Scientist: This site is awkward. The target shows a greasy patch made of leucine, alanine and phenylalanine side chains, but aspartates, a glutamate and arginines crowd around it. A binder has to bury oily groups in the middle and still satisfy the charges at the rim. The target is a VapC-family toxin from Devosia, a ribonuclease with a PIN domain, and the binder is a nanobody. Both are numbered straight along the chains shown here.

Target sequence: MILADTSAWINHWRTPNLRFARMLANQQIVMHPFVVGELATGSLKERHKTLLGLRRMYTLRPVAHDDVLDLMEARGLFSRGVGYMDLHLLAAALANPPVRIMTDDRRFGLVVGEFGLLA

Starting nanobody: EVQLVESGGGTVQPGGSLRLSCEVSGTISFIFRMGWDRQAPGKQRELVATILFSGRTNYADSVKGRFAISRDKDKNTVYLEMNNLKPEDTAVYYCDVVAFLVGVRGATHSWGQGTQVTVSS

Computed backbone of the complex, before any changes:
Amino acid sequence: MILADTSAWINHWRTPNLRFARMLANQQIVMHPFVVGELATGSLKERHKTLLGLRRMYTLRPVAHDDVLDLMEARGLFSRGVGYMDLHLLAAALANPPVRIMTDDRRFGLVVGEFGLLA
Amino acid sequence: EVQLVESGGGTVQPGGSLRLSCEVSGTISFIFRMGWDRQAPGKQRELVATILFSGRTNYADSVKGRFAISRDKDKNTVYLEMNNLKPEDTAVYYCDVVAFLVGVRGATHSWGQGTQVTVSS
Repeated sequence: MILADTSAWINHWRTPNLRFARMLANQQIVMHPFVVGELATGSLKERHKTLLGLRRMYTLRPVAHDDVLDLMEARGLFSRGVGYMDLHLLAAALANPPVRIMTDDRRFGLVVGEFGLLA
Repeated sequence: EVQLVESGGGTVQPGGSLRLSCEVSGTISFIFRMGWDRQAPGKQRELVATILFSGRTNYADSVKGRFAISRDKDKNTVYLEMNNLKPEDTAVYYCDVVAFLVGVRGATHSWGQGTQVTVSS
């Protein structure tokens, strides 16, 4: 199971690739509510239909704010060029092994890779 | 590395109670997540309960209100209190942990060997 971040979804929509499409068709992509939220801030083709489809995917429960903060402190994830939303996705994957993360963001990809979670 | 030892399994009648324990040992810096999975014969392994560092819990719908997960941070031990047990709770129960070890950069996900829980008349 793979959690695709916002960058991975946007890249797929701009430059479709067979790998991502096959994973979606085989239900290998899991969703996170914050990824839906970030995608929803953009310009979506067939917006209502697209959002409905995203909300129907298997969705990980967000990790609580304080658990994300505890992870950040324990692993020194501050001042690394990754945002709070990125850390929420990292925490969700760690709380739900063996979920891995797919991202096209270079800085987040390095952090995910350090955790052995990069898809 | 990391060792997980489950205990507390056994055979009980329907409606009975059991308390599972899992002691985690090793050179551990930080335990982010502890949990219990179960696998009944011929079934896929399923999540039962999790507890995060903060103490926040999550339960499978099938056990909500009957099972309670807790941890003792001082002993690195996780517990599963199982009440009102039903025949469908019969399974091997596996403890697992997502932890960070001293000197290891990535997260380590480790499993116990499992303990049998049998609910039968």

Colleague: Bear in mind that both the structures and the binding outcomes are computed estimates, and only experiments could confirm them. Each design is compared with the baseline, the best design up to that point.

Scientist: Start in CDR3. Is binding to the target preserved in the R105→I variant?

Colleague: Yes, essentially preserved, by prediction. In the baseline, R105 pairs its charge with the target's E114, and its backbone H-bonds to the target's R75. I105 keeps the backbone H-bond and rests against E114 without the salt bridge. The likely reason for the small effect is that the backbone contact survives whichever side chain is there. The baseline stays as it was, with R105.

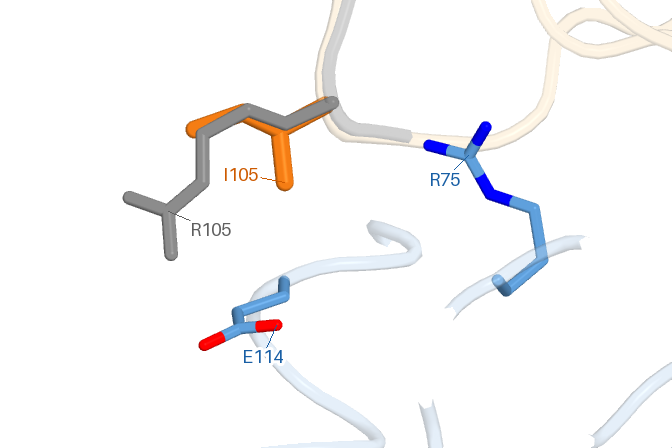
R105→I in close-up, with the old side chain gray, the new one orange, and the target's R75 and E114 blue. Each close-up shows one of several predicted models, with close polar atoms joined by dashes; some don't hold up in repeat predictions, and the text doesn't count them.

Scientist: Now CDR2. Is binding to the target diminished in the F53→S variant?

Colleague: No, it is predicted to be enhanced. F53 lies against the target's D70, an acidic neighbour that offers an aromatic ring little. S53 still touches D70, but also H-bonds to both D67 and D70. I infer that a small polar side chain suits this acidic edge better than a greasy one. F53→S joins the baseline.

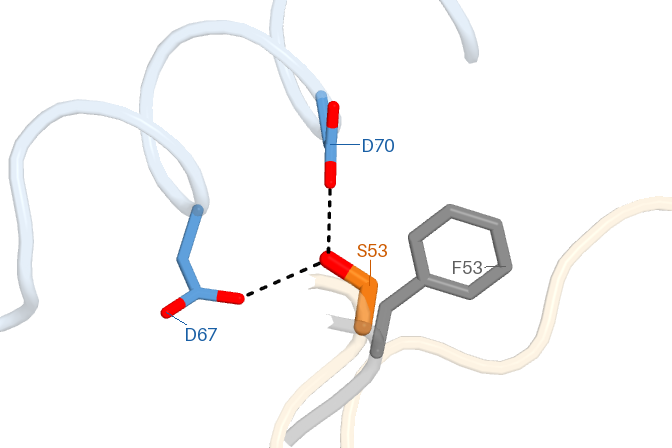
F53→S beside the target's D67 and D70.

Scientist: Consider L52→N/S53→Y, also in CDR2. Does it raise, lower, or preserve binding to the target?

Colleague: It lowers it, and by a large margin in the predictions. In the baseline, L52 packs against the target's V63 and D67, while S53 H-bonds to D67 and D70. With both mutations, the model finds no dependable arrangement, so there are no new contacts to interpret. One plausible reason is that polar N52 is a poor partner for V63, but the design can't separate that from the effect of bulky Y53. Neither mutation is kept.

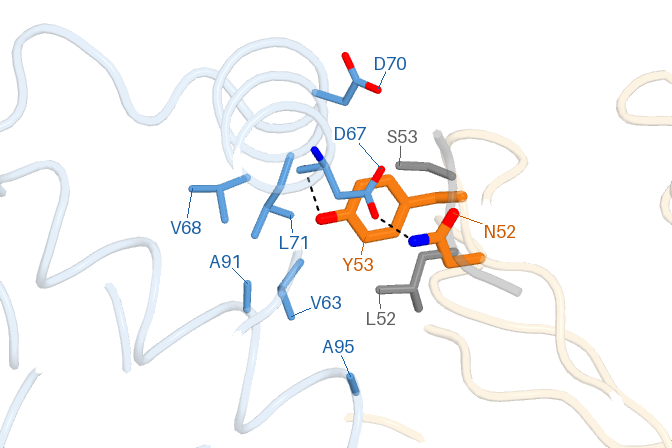
L52→N/S53→Y, with the target's V63, D67, D70 and A95 among the residues drawn.

Scientist: What would you expect L52→R/G106→S to do to the strength of binding, if anything?

Colleague: Weaken it severely, according to the model. L52 has the same contacts as before, and G106, in CDR3, only grazes the target's E114 and F115. The predicted complex again fails to settle. Replacing an oily side chain with a long, charged one could cost the packing on V63, though G106→S changes at the same time and may share the blame. The baseline keeps L52 and G106.

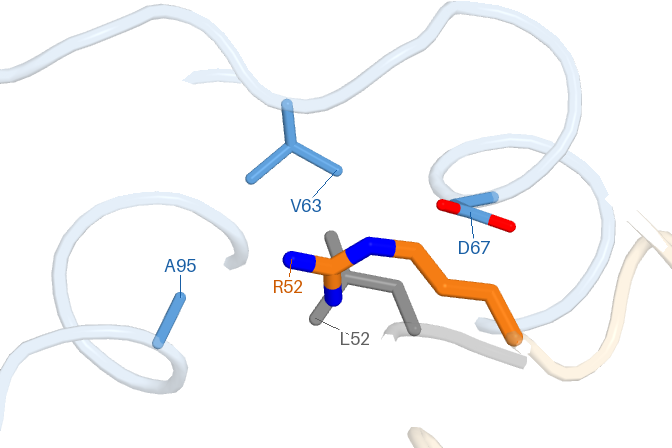
L52→R near the target's V63, D67 and A95.

Scientist: Is binding to the target preserved in the N58→Y variant, at the end of CDR2?

Colleague: Yes, it's predicted to be about the same. N58 H-bonds to the target's R61 and rests against it. Y58 loses the H-bond but still packs on R61. An aromatic ring can lie well against an arginine, which may offset the loss. With no gain, N58 stays.

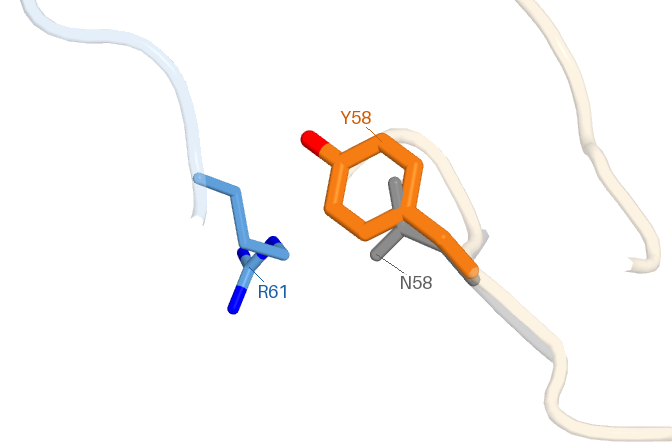
N58→Y beside the target's R61.

Scientist: Is binding to the target diminished in the R105→P/G106→A variant?

Colleague: No, the prediction is that it improves. P105 gives up the salt bridge to the target's E114 but keeps the backbone H-bond to R75. A106 now makes a backbone-to-backbone H-bond with E114, and its neighbour A107 makes one with F115. My inference is that these backbone bonds more than repay the lost charge pair, though the two mutations can't be credited separately. Both enter the baseline, alongside S53.

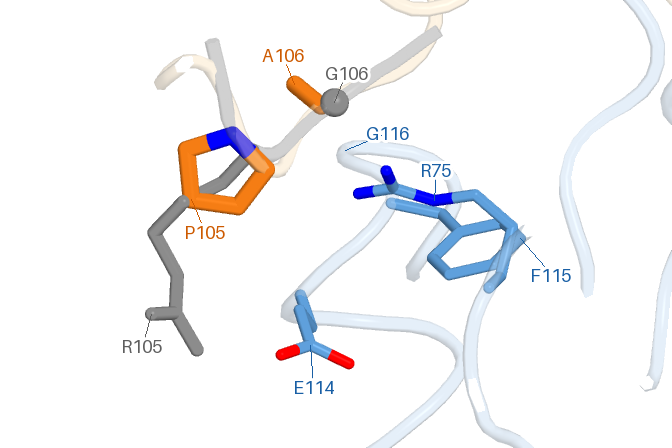
R105→P/G106→A, with the target's R75, E114, F115 and G116.

Scientist: Consider F32→G/F100→Y, one mutation in CDR1 and one in CDR3. Does it raise, lower, or preserve binding to the target?

Colleague: It lowers it drastically in the model. F32 sits among the target's L71, A91, L94 and A95 and also touches D67. F100 packs on L71, R75, L94 and F115. The variant has no trustworthy pose. G32 has no side chain to fill the greasy patch, which is a likely cause, but F100→Y isn't tested alone here. Both phenylalanines remain.

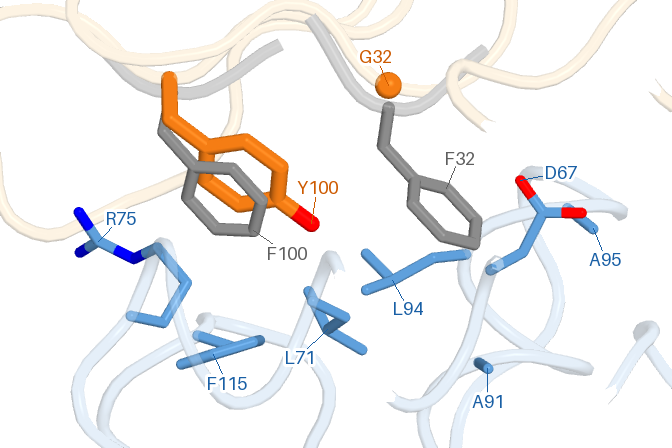
F32→G/F100→Y laid onto the earlier design's pose, with the target's L71, L94, A95 and F115 among the residues drawn.

Scientist: And F32→Y/P105→I: what would you expect it to do to the strength of binding?

Colleague: Weaken it, with a large predicted loss. That is less obvious from the contacts. Y32 still packs on the target's L71, L94 and A95, and its side chain H-bonds to the backbone of A91. I105 keeps the backbone H-bond to R75 and adds packing on E114. Elsewhere, F30 loses its contacts with D70 and L71, and L52 loses V63. Those losses may matter, but they don't fully explain so large a drop. F32 and P105 stay.

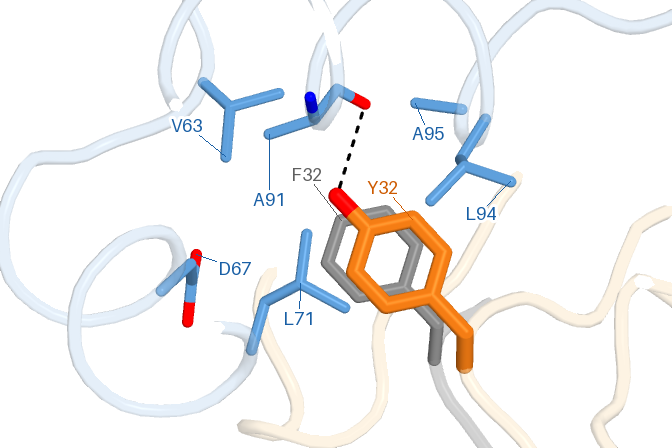
F32→Y among the target's L71, A91, L94 and A95.

Scientist: Is binding to the target preserved in the F32→W/V104→A variant?

Colleague: No, it's predicted to be much reduced, even though W32 touches more of the target than F32 does. It adds V63 and D70, and its side chain H-bonds to the backbone of D67. V104, in CDR3, merely brushes R75, and A104 loses even that. Meanwhile L52 loses V63 and S53 loses its backbone H-bond to D67. Perhaps the larger ring crowds its neighbours, but the contact list alone doesn't settle it. The baseline is unchanged.

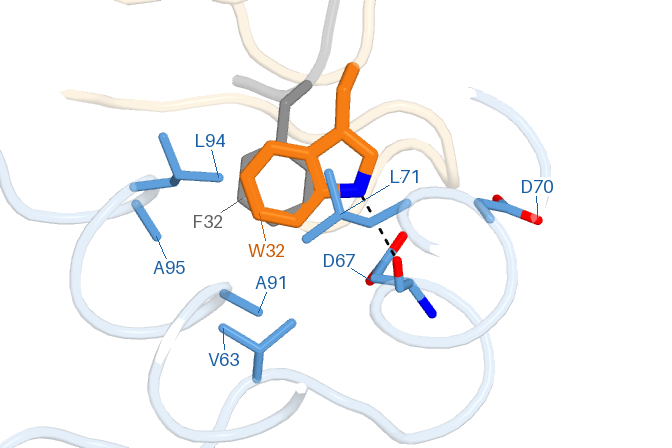
F32→W with the target's V63, D67, D70, L71 and L94 among the residues drawn.

Scientist: Is binding to the target diminished in the F100→E/P105→Q variant?

Colleague: Yes, greatly diminished, by prediction. F100 packs on the target's L71, R75, L94 and F115, while P105 holds R75 through its backbone. No reliable pose comes out for the pair. A negative charge facing L71, L94 and F115 is a poor match, which probably hurts, although P105→Q is changed too. F100 and P105 are retained.

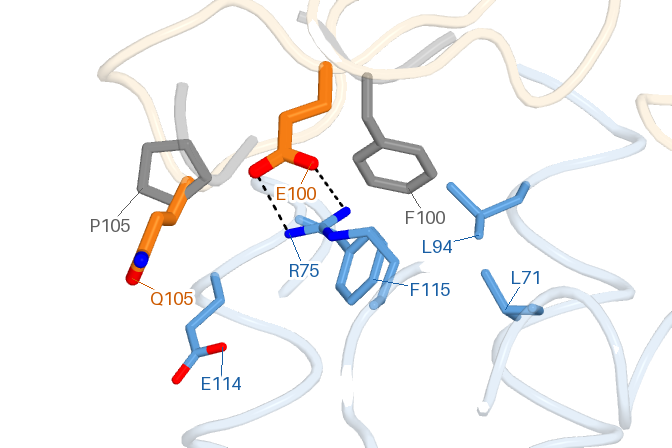
F100→E/P105→Q near the target's L71, R75, L94, E114 and F115.

Scientist: Consider V98→F/F100→Y, both in CDR3. Does it raise, lower, or preserve binding to the target?

Colleague: It lowers it, again by a wide margin in the model. V98 packs on the target's L94 and P97, next to the patch that F100 covers. The predicted complex loses its definition. F98 may be too large for the space V98 fills, and Y100 brings a polar hydroxyl to a greasy contact, but the design doesn't say which matters more. Neither is adopted.

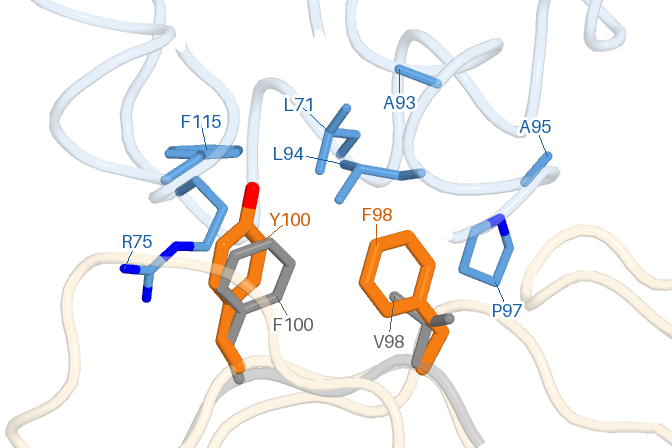
V98→F/F100→Y laid onto the earlier design's pose, with the target's L94, P97 and F115 among the residues drawn.

Scientist: Back in CDR2, what would S54→A/R56→G do to the strength of binding, if anything?

Colleague: Probably strengthen it; the design is predicted to beat the baseline. S54 H-bonds to the target's D67 through both side chain and backbone. A54 keeps the backbone bond and packs on D66, D67 and D70. R56 only rests on A64, whereas G56 H-bonds to D67 through its backbone, as G55 now does too. S53 gives up its side-chain bond to D67 but keeps the one to D70. Small residues seem to let the loop's backbone meet D67 closely, though the credit belongs to the pair. Both mutations carry forward.

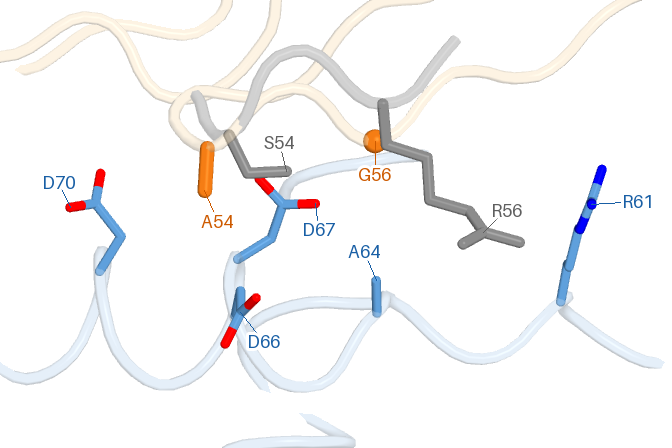
S54→A/R56→G with the target's R61, A64, D66, D67 and D70.

Scientist: Is binding to the target preserved in the L52→V/A54→T variant?

Colleague: No, it's predicted to be plainly reduced. L52 now packs on the target's V63, D67 and A95, but the shorter V52 reaches only D67. T54 just grazes D67 and D70, without A54's backbone H-bond. S53 and G55 lose their backbone bonds to D67 as well. The loss of both oily reach and backbone bonding fits the result, but the shares can't be divided. L52 and A54 stay.

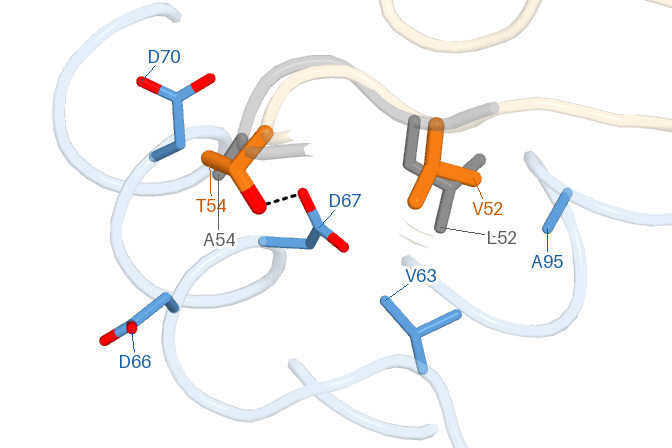
L52→V/A54→T with the target's V63, D66, D67, D70 and A95.

Scientist: Is binding to the target diminished in the G55→L/G56→P variant?

Colleague: Yes, sharply, in the model. Both glycines H-bond to the target's D67 through their backbones, and neither L55 nor P56 keeps a steady contact. S53 loses its bonds to D67 and D70 too. Proline has no backbone N–H to offer, and leucine adds bulk, so together they plausibly break up this cluster. Both glycines are kept.

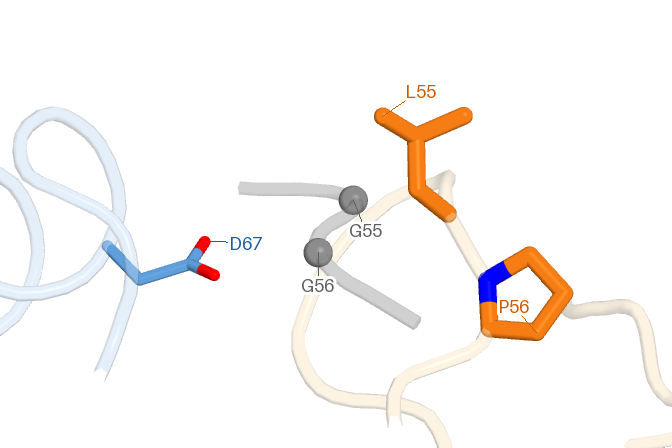
G55→L/G56→P beside the target's D67.

Scientist: Consider S29→P/F100→D. Does it raise, lower, or preserve binding to the target?

Colleague: It lowers it, with a large predicted drop. D100 gains a salt bridge with the target's R75 but loses the packing on L94 and F115. S29, in CDR1, only skims R75, and P29 has no steady contact. The new charge pair apparently doesn't make up for the lost greasy surface, with the caveat that S29→P came along. The baseline holds.

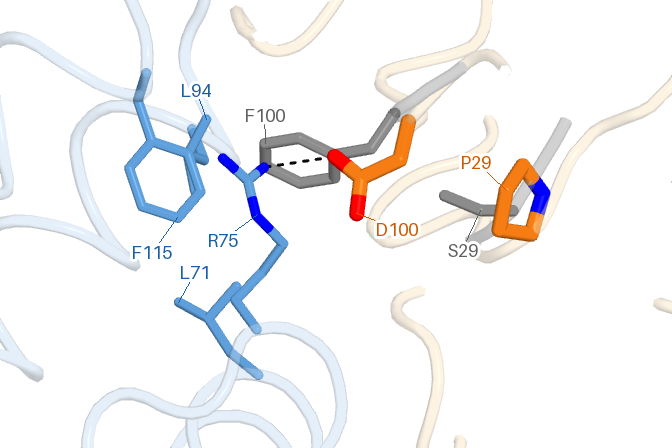
S29→P/F100→D with the target's L71, R75, L94 and F115.

Scientist: What would you expect F32→R/N58→Q to do to the strength of binding?

Colleague: Weaken it badly, by prediction. F32 packs on the target's L71, A91, L94 and A95, and N58 H-bonds to R61. The variant gives no dependable pose. Placing a positive charge in that oily patch is the likelier problem, but N58→Q isn't isolated. Neither mutation is taken up.

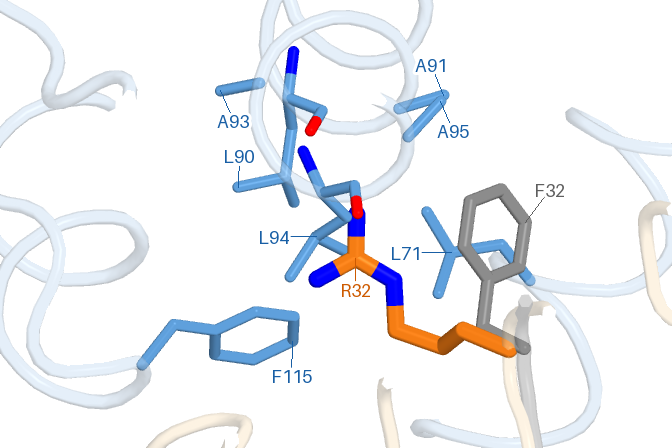
F32→R laid onto the earlier design's pose, with the target's L71, A91, L94 and A95 among the residues drawn.

Scientist: So which design comes out on top?

Colleague: The baseline carrying F53→S, S54→A, R56→G, R105→P and G106→A. It is predicted to bind far better than the starting nanobody.

Final design: EVQLVESGGGTVQPGGSLRLSCEVSGTISFIFRMGWDRQAPGKQRELVATILSAGGTNYADSVKGRFAISRDKDKNTVYLEMNNLKPEDTAVYYCDVVAFLVGVPAATHSWGQGTQVTVSS

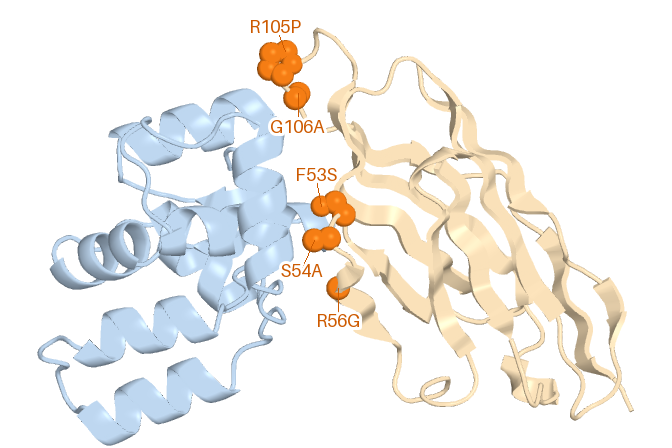
The whole final complex, with the target pale blue, the binder pale orange, and the side chains that differ from the start shown as orange spheres.

Scientist: What does this target want from a binder, then?

Colleague: The predictions favor a greasy centre and a compact, backbone-led rim. At the centre, F32 and F100 cover the target's L71, A91, L94 and F115 between them. Every replacement tried at either position scores much worse in the model, whether smaller, larger, polar or charged, but always alongside a second mutation, so keeping phenylalanine is a strong hint rather than proof. L52 belongs with them: N, R and V all accompany losses, again in pairs. V98 looks worth keeping on thinner evidence.

Around the target's D67 and D70, the predictions favor small residues: S53, shown by a mutation tested alone, then A54, G55 and G56, whose backbones H-bond to D67. Avoid bulk or proline at the two glycines. Near R75 and E114, the salt bridge from R105 looks dispensable, and P105 with A106 does well as a pair. At 58, either N or Y is predicted to serve against R61.

The broader lesson is that more contacts, or a new salt bridge, needn't mean stronger predicted binding. W32 and D100 each gain one or the other, in designs that fare far worse.